Target: the NTR domain of human WAP, Kazal, immunoglobulin, Kunitz and NTR domain-containing protein 2.

Target sequence: CRACKPRQKLVTSFCRSDFVILGRVSELTEEPDSGRALVTVDEVLKDEKMGLKFLGQEPLEVTLLHVDWACPCPNVTVSEMPLIIMGEVDGGMAMLRPDSFVGASSARRVRKLREVMHKKTC

Starting antibody Fv, with heavy (HC) and light (LC) chains each numbered sequentially: VH: EVQLVESGAEVKKPGSSVKVSCKASGGSFSESLISWVRQAPGQGLEWMGRILPLAGNLRYAQKFQGRVTITADESTSTAYMELSSLRSEDTAVYYCARRDGDYSGTYFQYWGQGTTVTVSS VL: QSALTQPASVSGSLGQSVTISCTGTSSFKLKKTYVSWYQQHPGKAPNLMIYDSTRLSGVSNRFSGSKSGNTASLTISGLQAEDEADYYCSSYKAFVGYVFGGGTKLTVL

This is the structural model for those sequences.
Amino acid sequence: CRACKPRQKLVTSFCRSDFVILGRVSELTEEPDSGRALVTVDEVLKDEKMGLKFLGQEPLEVTLLHVDWACPCPNVTVSEMPLIIMGEVDGGMAMLRPDSFVGASSARRVRKLREVMHKKTC
Amino acid sequence: EVQLVESGAEVKKPGSSVKVSCKASGGSFSESLISWVRQAPGQGLEWMGRILPLAGNLRYAQKFQGRVTITADESTSTAYMELSSLRSEDTAVYYCARRDGDYSGTYFQYWGQGTTVTVSS
Amino acid sequence: QSALTQPASVSGSLGQSVTISCTGTSSFKLKKTYVSWYQQHPGKAPNLMIYDSTRLSGVSNRFSGSKSGNTASLTISGLQAEDEADYYCSSYKAFVGYVFGGGTKLTVL
């Protein structure tokens, strides 16, 4: 099982994604060649298509596309670990592809994204 | 003051469709979460779906997927729920319910007066 | 069947207290969700009383909400005749949406 690779590096993924959140995966359902995840949203860093800030504390339902569960990418598990999750929106639904960025929300990564947001360098 | 006024009672035949309107006043309609909840005679409340008009963000209850269409018209601050292929068990009072842009949870803060839909042959 | 279980009815005498329970199934854990309580008088729309443990503006302090384990509870103290109504709990269930309990008819004796 090879390690998963983000579609692009952190900043590139941020700039190209439809949504970017800080959150924790609370539920995960495996399906043939796909999956569904429930994400507790801690913070919305980018979202112009879903209106997440107006949905209250509704957890975000995310569709995982084209998942090989023998070697899942992105490697998403149920945990309390805070993650940076970047993905696409289709028909109002949040979607992750195998190359979507999902990674730990380290202080360094979050600071870098906040600087990109502040300087509007996309 | 937030108010929700629904359209009048309807009598329908099996196999037809009904479209109920919900006119909102007060607050910001486009940033409000508008839900549809029904209640059959003598029964409990049943959520059908909701829309966030600003983003067009829709969610339907699985039971009604394929038969329900929820829309919103921002220019008239009116939400609509259309239920197709009506059956006698669809006889119910249909409520619209609204939550303003408060981010503190999931709940139905304001309710319309309800629209009675009767499905009979 | 609802994923939130409430007793079909409860009763209490004027001035006493009653508690209405709302229990999630094994697949519906309430610990990390917000539970809301609605009061509905005959022929009227439901009225939001409690969001989680917070009373809405204008709701009597005789109404309180709590949650322990997989059970939320609505307690009404100092029962009055006007409290006779149907009461519903509600919460969000993953991949299903908003769910209401089956409702509890409160009779004030």

Nothing was measured in a lab: all structures were predicted, and each effect was judged from the modelled interface.

## Mutant 1

With HC L54I/D100N, the complex was predicted to be slightly tighter than with the starting design, and this mutant became the current lead. In CDR-H2, HC I54 kept leucine's hydrophobic contact with target F54, while HC 100 made no lasting contact before or after. The contacts left the small gain unexplained.

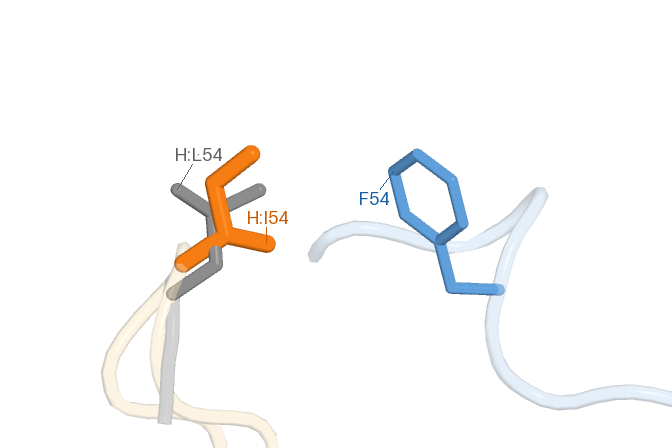
HC L54I beside target F54, with the old side chain gray, the new one orange and the target blue. Only one of the repeated predictions is pictured each time, with dashes for its possible hydrogen bonds; the discussion ignores those that don't recur across predictions.

## Mutant 2

For predicted binding, HC N57Y/G105L was very harmful. HC N57 had hydrogen-bonded to the backbone of target M50, and HC G105 had grazed target Q57. Either larger side chain may have crowded the interface, but the mutant could not be placed reliably.

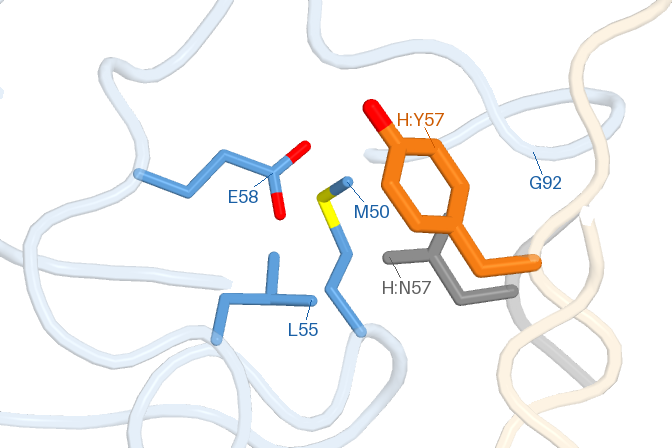
HC N57Y with target M50, L55, E58 and G92.

## Mutant 3

HC S104N/LC F95E was expected to bind far more weakly than the current lead. In CDR-L3, LC F95 had lain against target strand residues R36, A37, L38 and E61, whereas HC S104 had only brushed target Q57. No dependable pose emerged, though trading an aromatic ring for a negative charge near target E61 was a plausible cause.

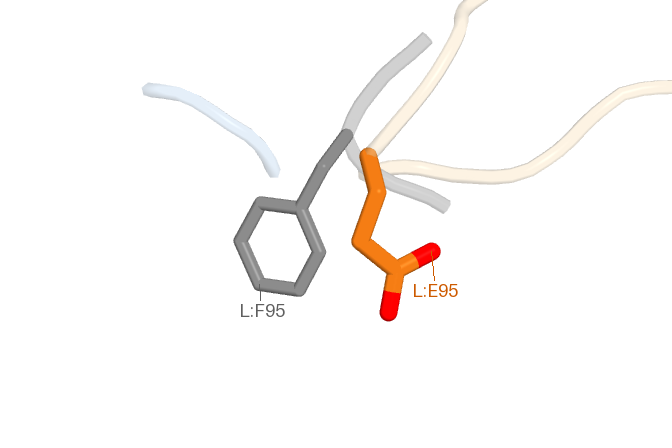
LC F95E, with the old binder laid onto the new pose and no target residue close enough to draw.

## Mutant 4

Predicted affinity after HC N57L/R99K stood far below that of the current lead. HC L57 touched target M50 and L55, but its side chain could not replace asparagine's hydrogen bond. HC K99 lost arginine's salt bridge to target E58, and HC L52 and I54 came away from target F54. Either swap could have been responsible.

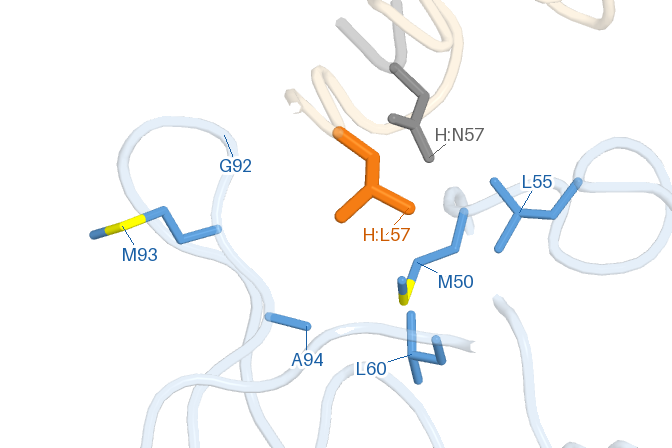
HC N57L among target residues including M50, L55 and G92.

## Mutant 5

In the model, HC Y103L/LC F95Y looked like a worse binder than the current lead. LC Y95 held on to target L38 and E61 but lost R36 and A37, suggesting that the added hydroxyl fitted poorly. HC 103 also lost a faint contact with target G56.

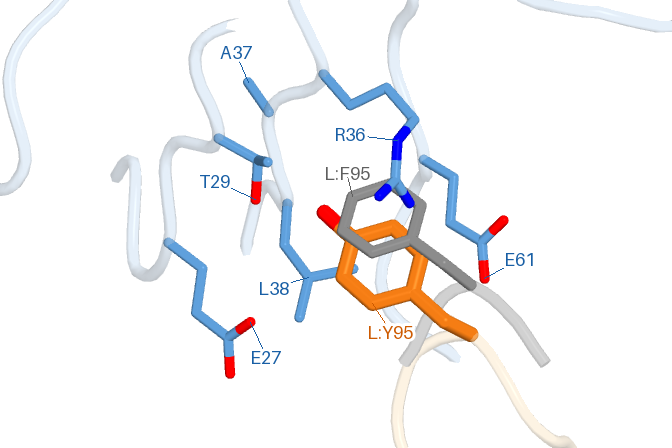
LC F95Y near target residues including R36, A37, L38 and E61.

## Mutant 6

HC R99L/Y103T gave a tighter modelled complex than the current lead and replaced it. In CDR-H3, the smaller HC T103 settled against target Q57, while HC L99 gave up the salt bridge to target E58. The pose shifted, taking HC R50 and LC Y98 off target E58 and bringing LC Y92 and A94 against target E61. The salt bridges to E58 therefore seemed dispensable.

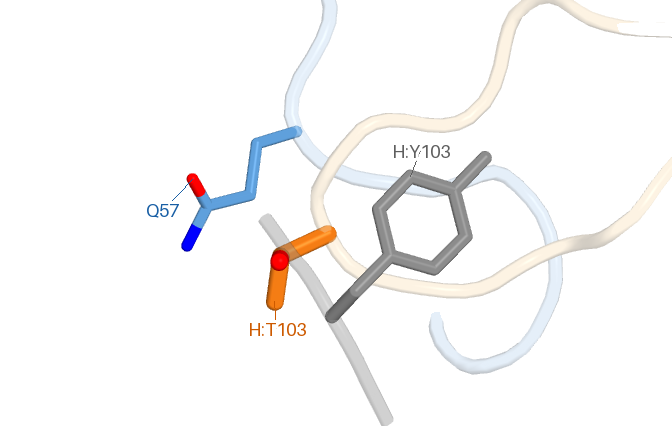
HC Y103T beside target Q57.

## Mutant 7

For computed binding, HC A55F/LC A94W made little difference, and the current lead stayed. HC F55 exchanged alanine's contact with target M50 for E48, K49, G51 and F54. LC W94 covered target L38 and E61, as alanine already had. Together, the larger rings brought no clear benefit.

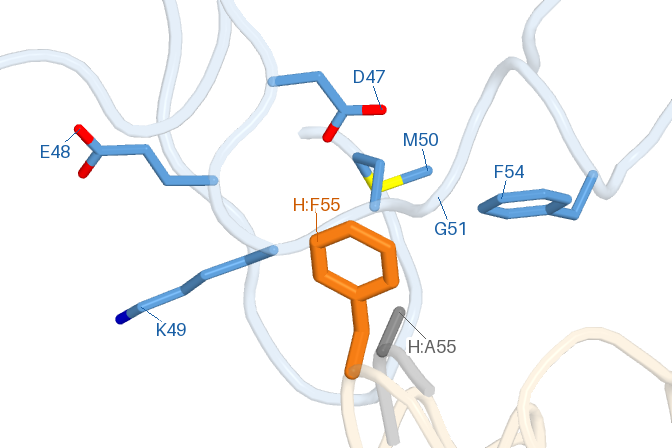
HC A55F with target D47 through G51 and F54.

## Mutant 8

HC R50L/G101Y was expected to bind much more weakly than the current lead. HC R50 had only skimmed target L55, and HC G101 target F54 and G56. These light contacts did not explain the drop, and the mutant had no trustworthy pose. The swaps may have disturbed the antibody's own loops.

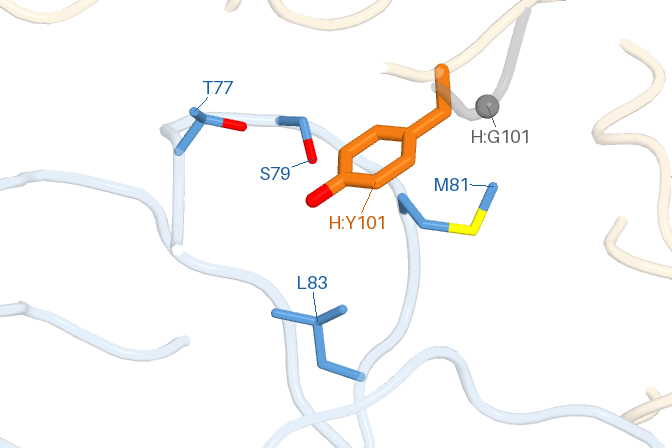
HC G101Y with target T77, S79, M81 and L83, the old binder laid onto the new pose.

## Mutant 9

Modelled affinity after HC A55Q/LC A94H fell below that of the current lead. HC Q55 traded packing against target M50 for a hydrogen bond to the G51 backbone, and LC H94 added one to target E61. However, HC L52 lost target G51 and L55, and HC I54 lost target F54. That lost packing may have outweighed the new bonds.

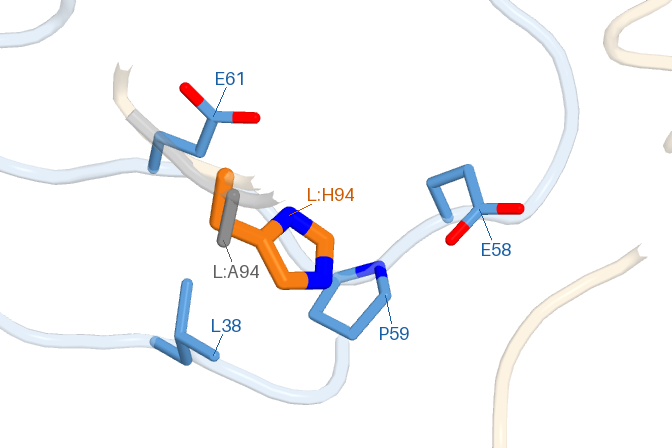
LC A94H with target L38, E58, P59 and E61.

## Mutant 10

HC R59S/LC Y92R came out as a poorer predicted binder than the current lead. The short HC S59 lost arginine's salt bridge to target E61 and its contact with M93. LC R92 formed salt bridges to target E58 and E61, replacing tyrosine's hydrogen bond and packing at E61. Positive charge apparently did not serve equally well from the new position.

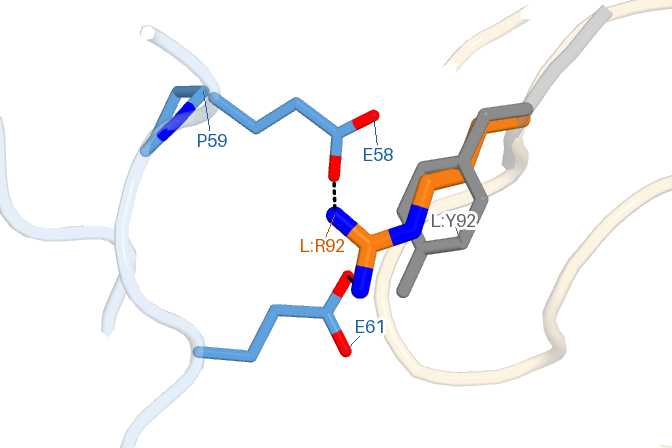
LC Y92R with target E58, P59 and E61.

## Mutant 11

With HC A55G/T103G, the computed complex was less tight than the current lead's. Without side chains, HC G55 only grazed target M50, and HC G103 met target Q57 through a backbone hydrogen bond. The pose moved, and HC L52 and I54 lost their hold on target F54, a likely cost.

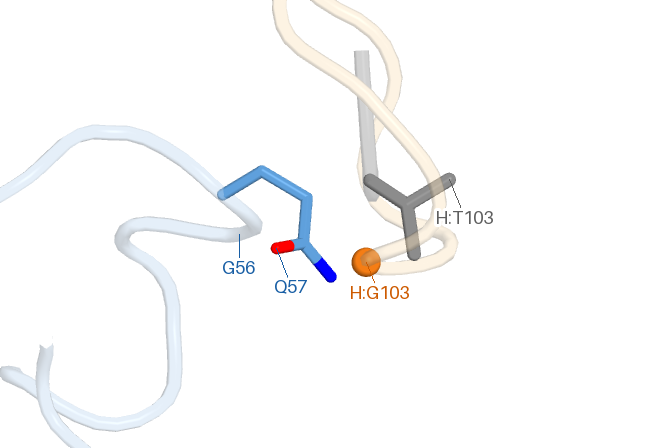
HC T103G beside target G56 and Q57.

## Mutant 12

HC E31I/N57W was severely harmful to predicted binding. HC E31, in CDR-H1, had rested on target F54, while HC N57 had bonded to the target M50 backbone and touched G92. Tryptophan was perhaps unable to reproduce that compact polar contact, but the pose was too uncertain to tell.

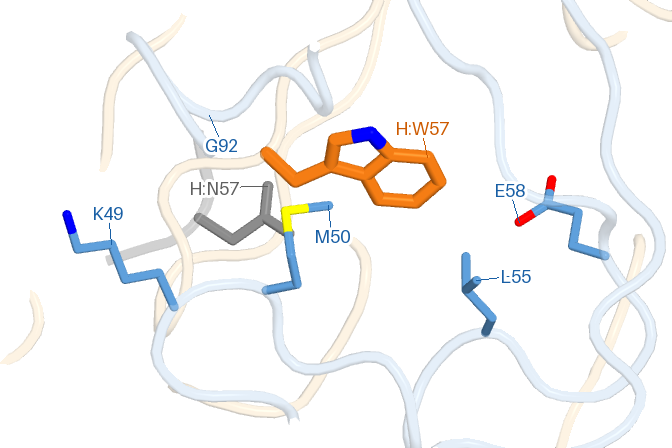
HC N57W with target K49, M50, L55, E58 and G92.

## Mutant 13

HC G101T/T106N was expected to bind about as tightly as the current lead and was not kept. Two marginal contacts became hydrogen bonds, from HC T101 to the target F54 backbone and from HC N106 to target E58. Polar groups must shed water to pair up, which may have cancelled the benefit.

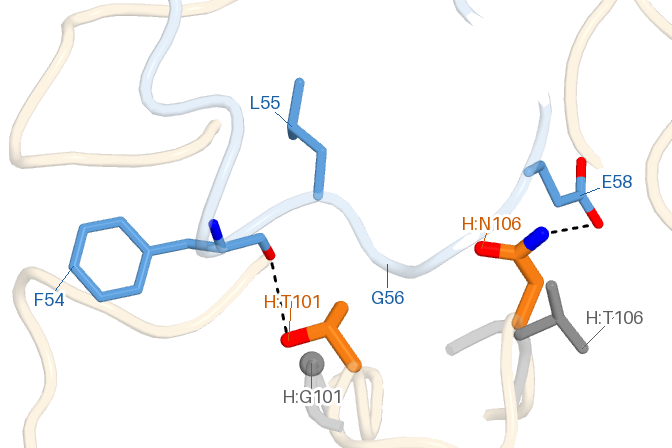
HC G101T/T106N with target F54, L55, G56 and E58.

## Mutant 14

Predicted affinity after HC D102Q/LC A94H stood above that of the current lead, so both swaps were carried forward. HC 102 went from brushing target G56 to a backbone-to-backbone hydrogen bond with it. LC H94 kept alanine's packing against target L38 and E61 and added a hydrogen bond to E61. Since LC A94H had fared worse alongside HC A55Q, its partner swap seemed to matter.

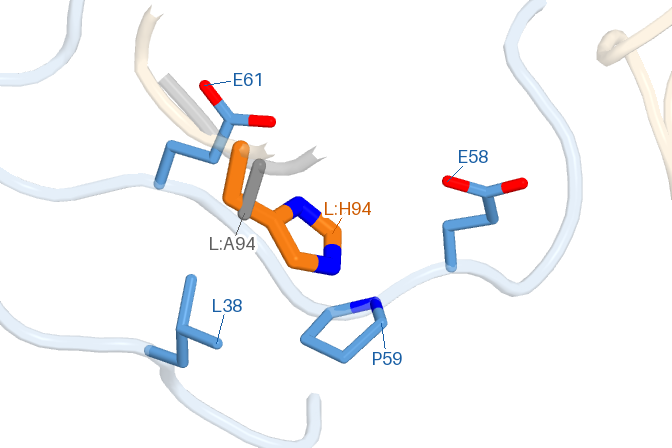
LC A94H beside target L38, E58, P59 and E61.

## Mutant 15

In the model, HC S30R/LC L56Q looked neither better nor worse than the current lead, which was retained. Neither position, in CDR-H1 and CDR-L2 respectively, engaged the target steadily before or after.

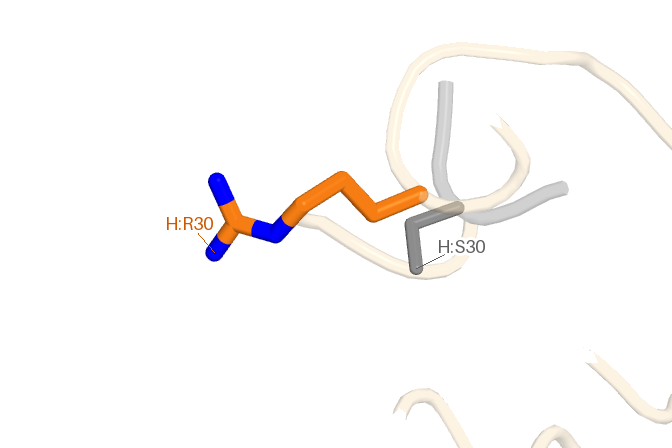
HC S30R, with no target residue near enough to draw.

## Mutant 16

HC N57L/Q102D gave a far weaker predicted complex than the current lead. HC L57 lay against target M50, L55 and G92 but lost the hydrogen bond to the M50 backbone, and HC D102 lost the backbone bond to target G56. As in mutant 4, hydrophobic contact seemed a poor substitute for asparagine's bond.

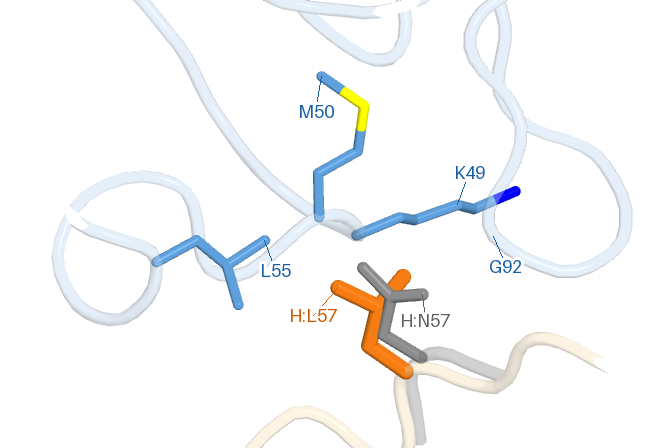
HC N57L with target K49, M50, L55 and G92.

## Mutant 17

For modelled binding, HC L99R/T106Y was beneficial, and this mutant became the current lead. Neither old residue had held a steady contact. The restored HC R99 hydrogen-bonded to the backbone of target F54 and L55, while HC Y106 lay against target Q57 and bonded to the E58 backbone. HC S104 and G105 also engaged target G56. Long side chains with polar tips appeared to suit this exposed backbone, though neither swap was tested alone.

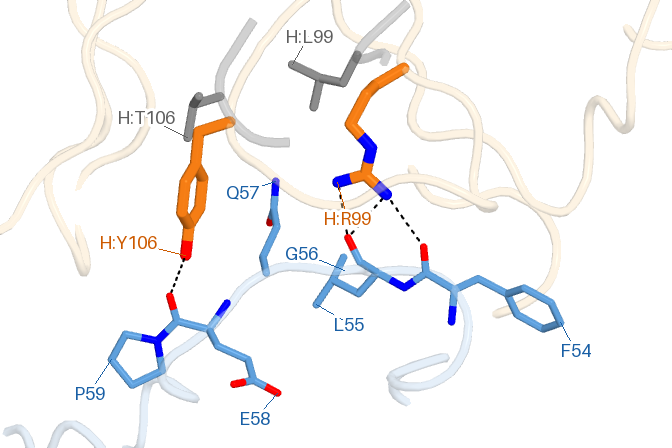
HC L99R/T106Y along target F54 through P59.

## Mutant 18

HC A55T/LC F95W was expected to bind more weakly than the current lead. LC W95 met the same target residues as phenylalanine, and HC T55 added target K49 to its M50 contact, so local contacts did not explain the loss. Elsewhere, HC L33 left target L55, and HC R99 lost its bond to target F54 while gaining a salt bridge to E58.

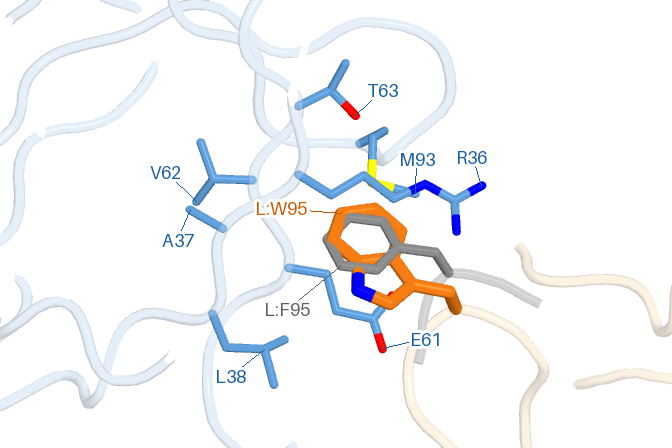
LC F95W among target residues including R36, L38, E61, V62 and M93.

## Mutant 19

Computed affinity after HC E31N/Y106N stood far below that of the current lead. The swaps replaced HC E31, which had rested on target F54, and HC Y106, which had engaged target Q57 and E58. Asparagine may have been too short to preserve those contacts, but no reliable pose was available to check.

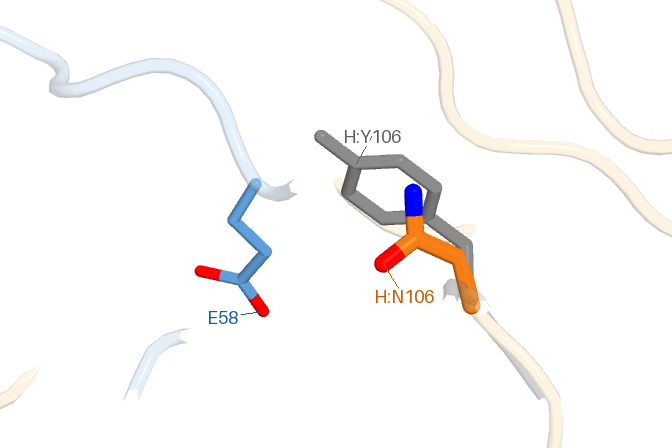
HC Y106N near target E58, with the old binder laid onto the new pose.

## The resulting design

The best design was mutant 17, predicted to bind far better than the start. It carried HC L54I/D100N/D102Q/Y103T/T106Y and LC A94H, with HC 99 back at its original arginine.

Final sequence: VH: EVQLVESGAEVKKPGSSVKVSCKASGGSFSESLISWVRQAPGQGLEWMGRILPIAGNLRYAQKFQGRVTITADESTSTAYMELSSLRSEDTAVYYCARRNGQTSGYYFQYWGQGTTVTVSS VL: QSALTQPASVSGSLGQSVTISCTGTSSFKLKKTYVSWYQQHPGKAPNLMIYDSTRLSGVSNRFSGSKSGNTASLTISGLQAEDEADYYCSSYKHFVGYVFGGGTKLTVL

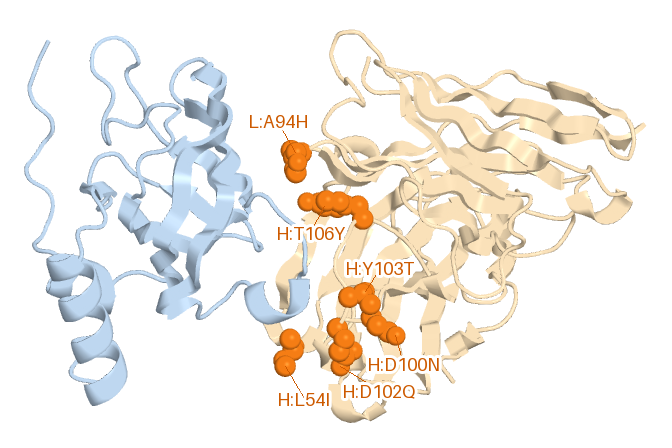
The final complex, with the target pale blue, the binder pale orange and side chains that differ from the start as orange spheres.

## What the predictions favored

All swaps came in pairs, so preferences at single positions were inferred. Around target M50, F54 and L55, the predictions favored aliphatic packing from HC L33, L52, I54 and A55, with HC E31 also resting on F54. They favored hydrogen bonds to the target's backbone from a compact amide at HC 57 and from HC R99, G105 and Y106 in CDR-H3.

On the target's strands, the preferred arrangement put phenylalanine at LC 95 against target R36, L38, V62 and M93. Target E61 was met by a positive charge at HC R59 and by hydrogen-bonding rings at LC Y92 and H94.

The predictions argued against replacing HC N57, HC E31 or LC F95, since every mutant that did so fared worse, and no replacement of HC A55 came with an improvement. They also disfavored gaining hydrogen bonds or E58 salt bridges at the expense of packing on target F54 and L55.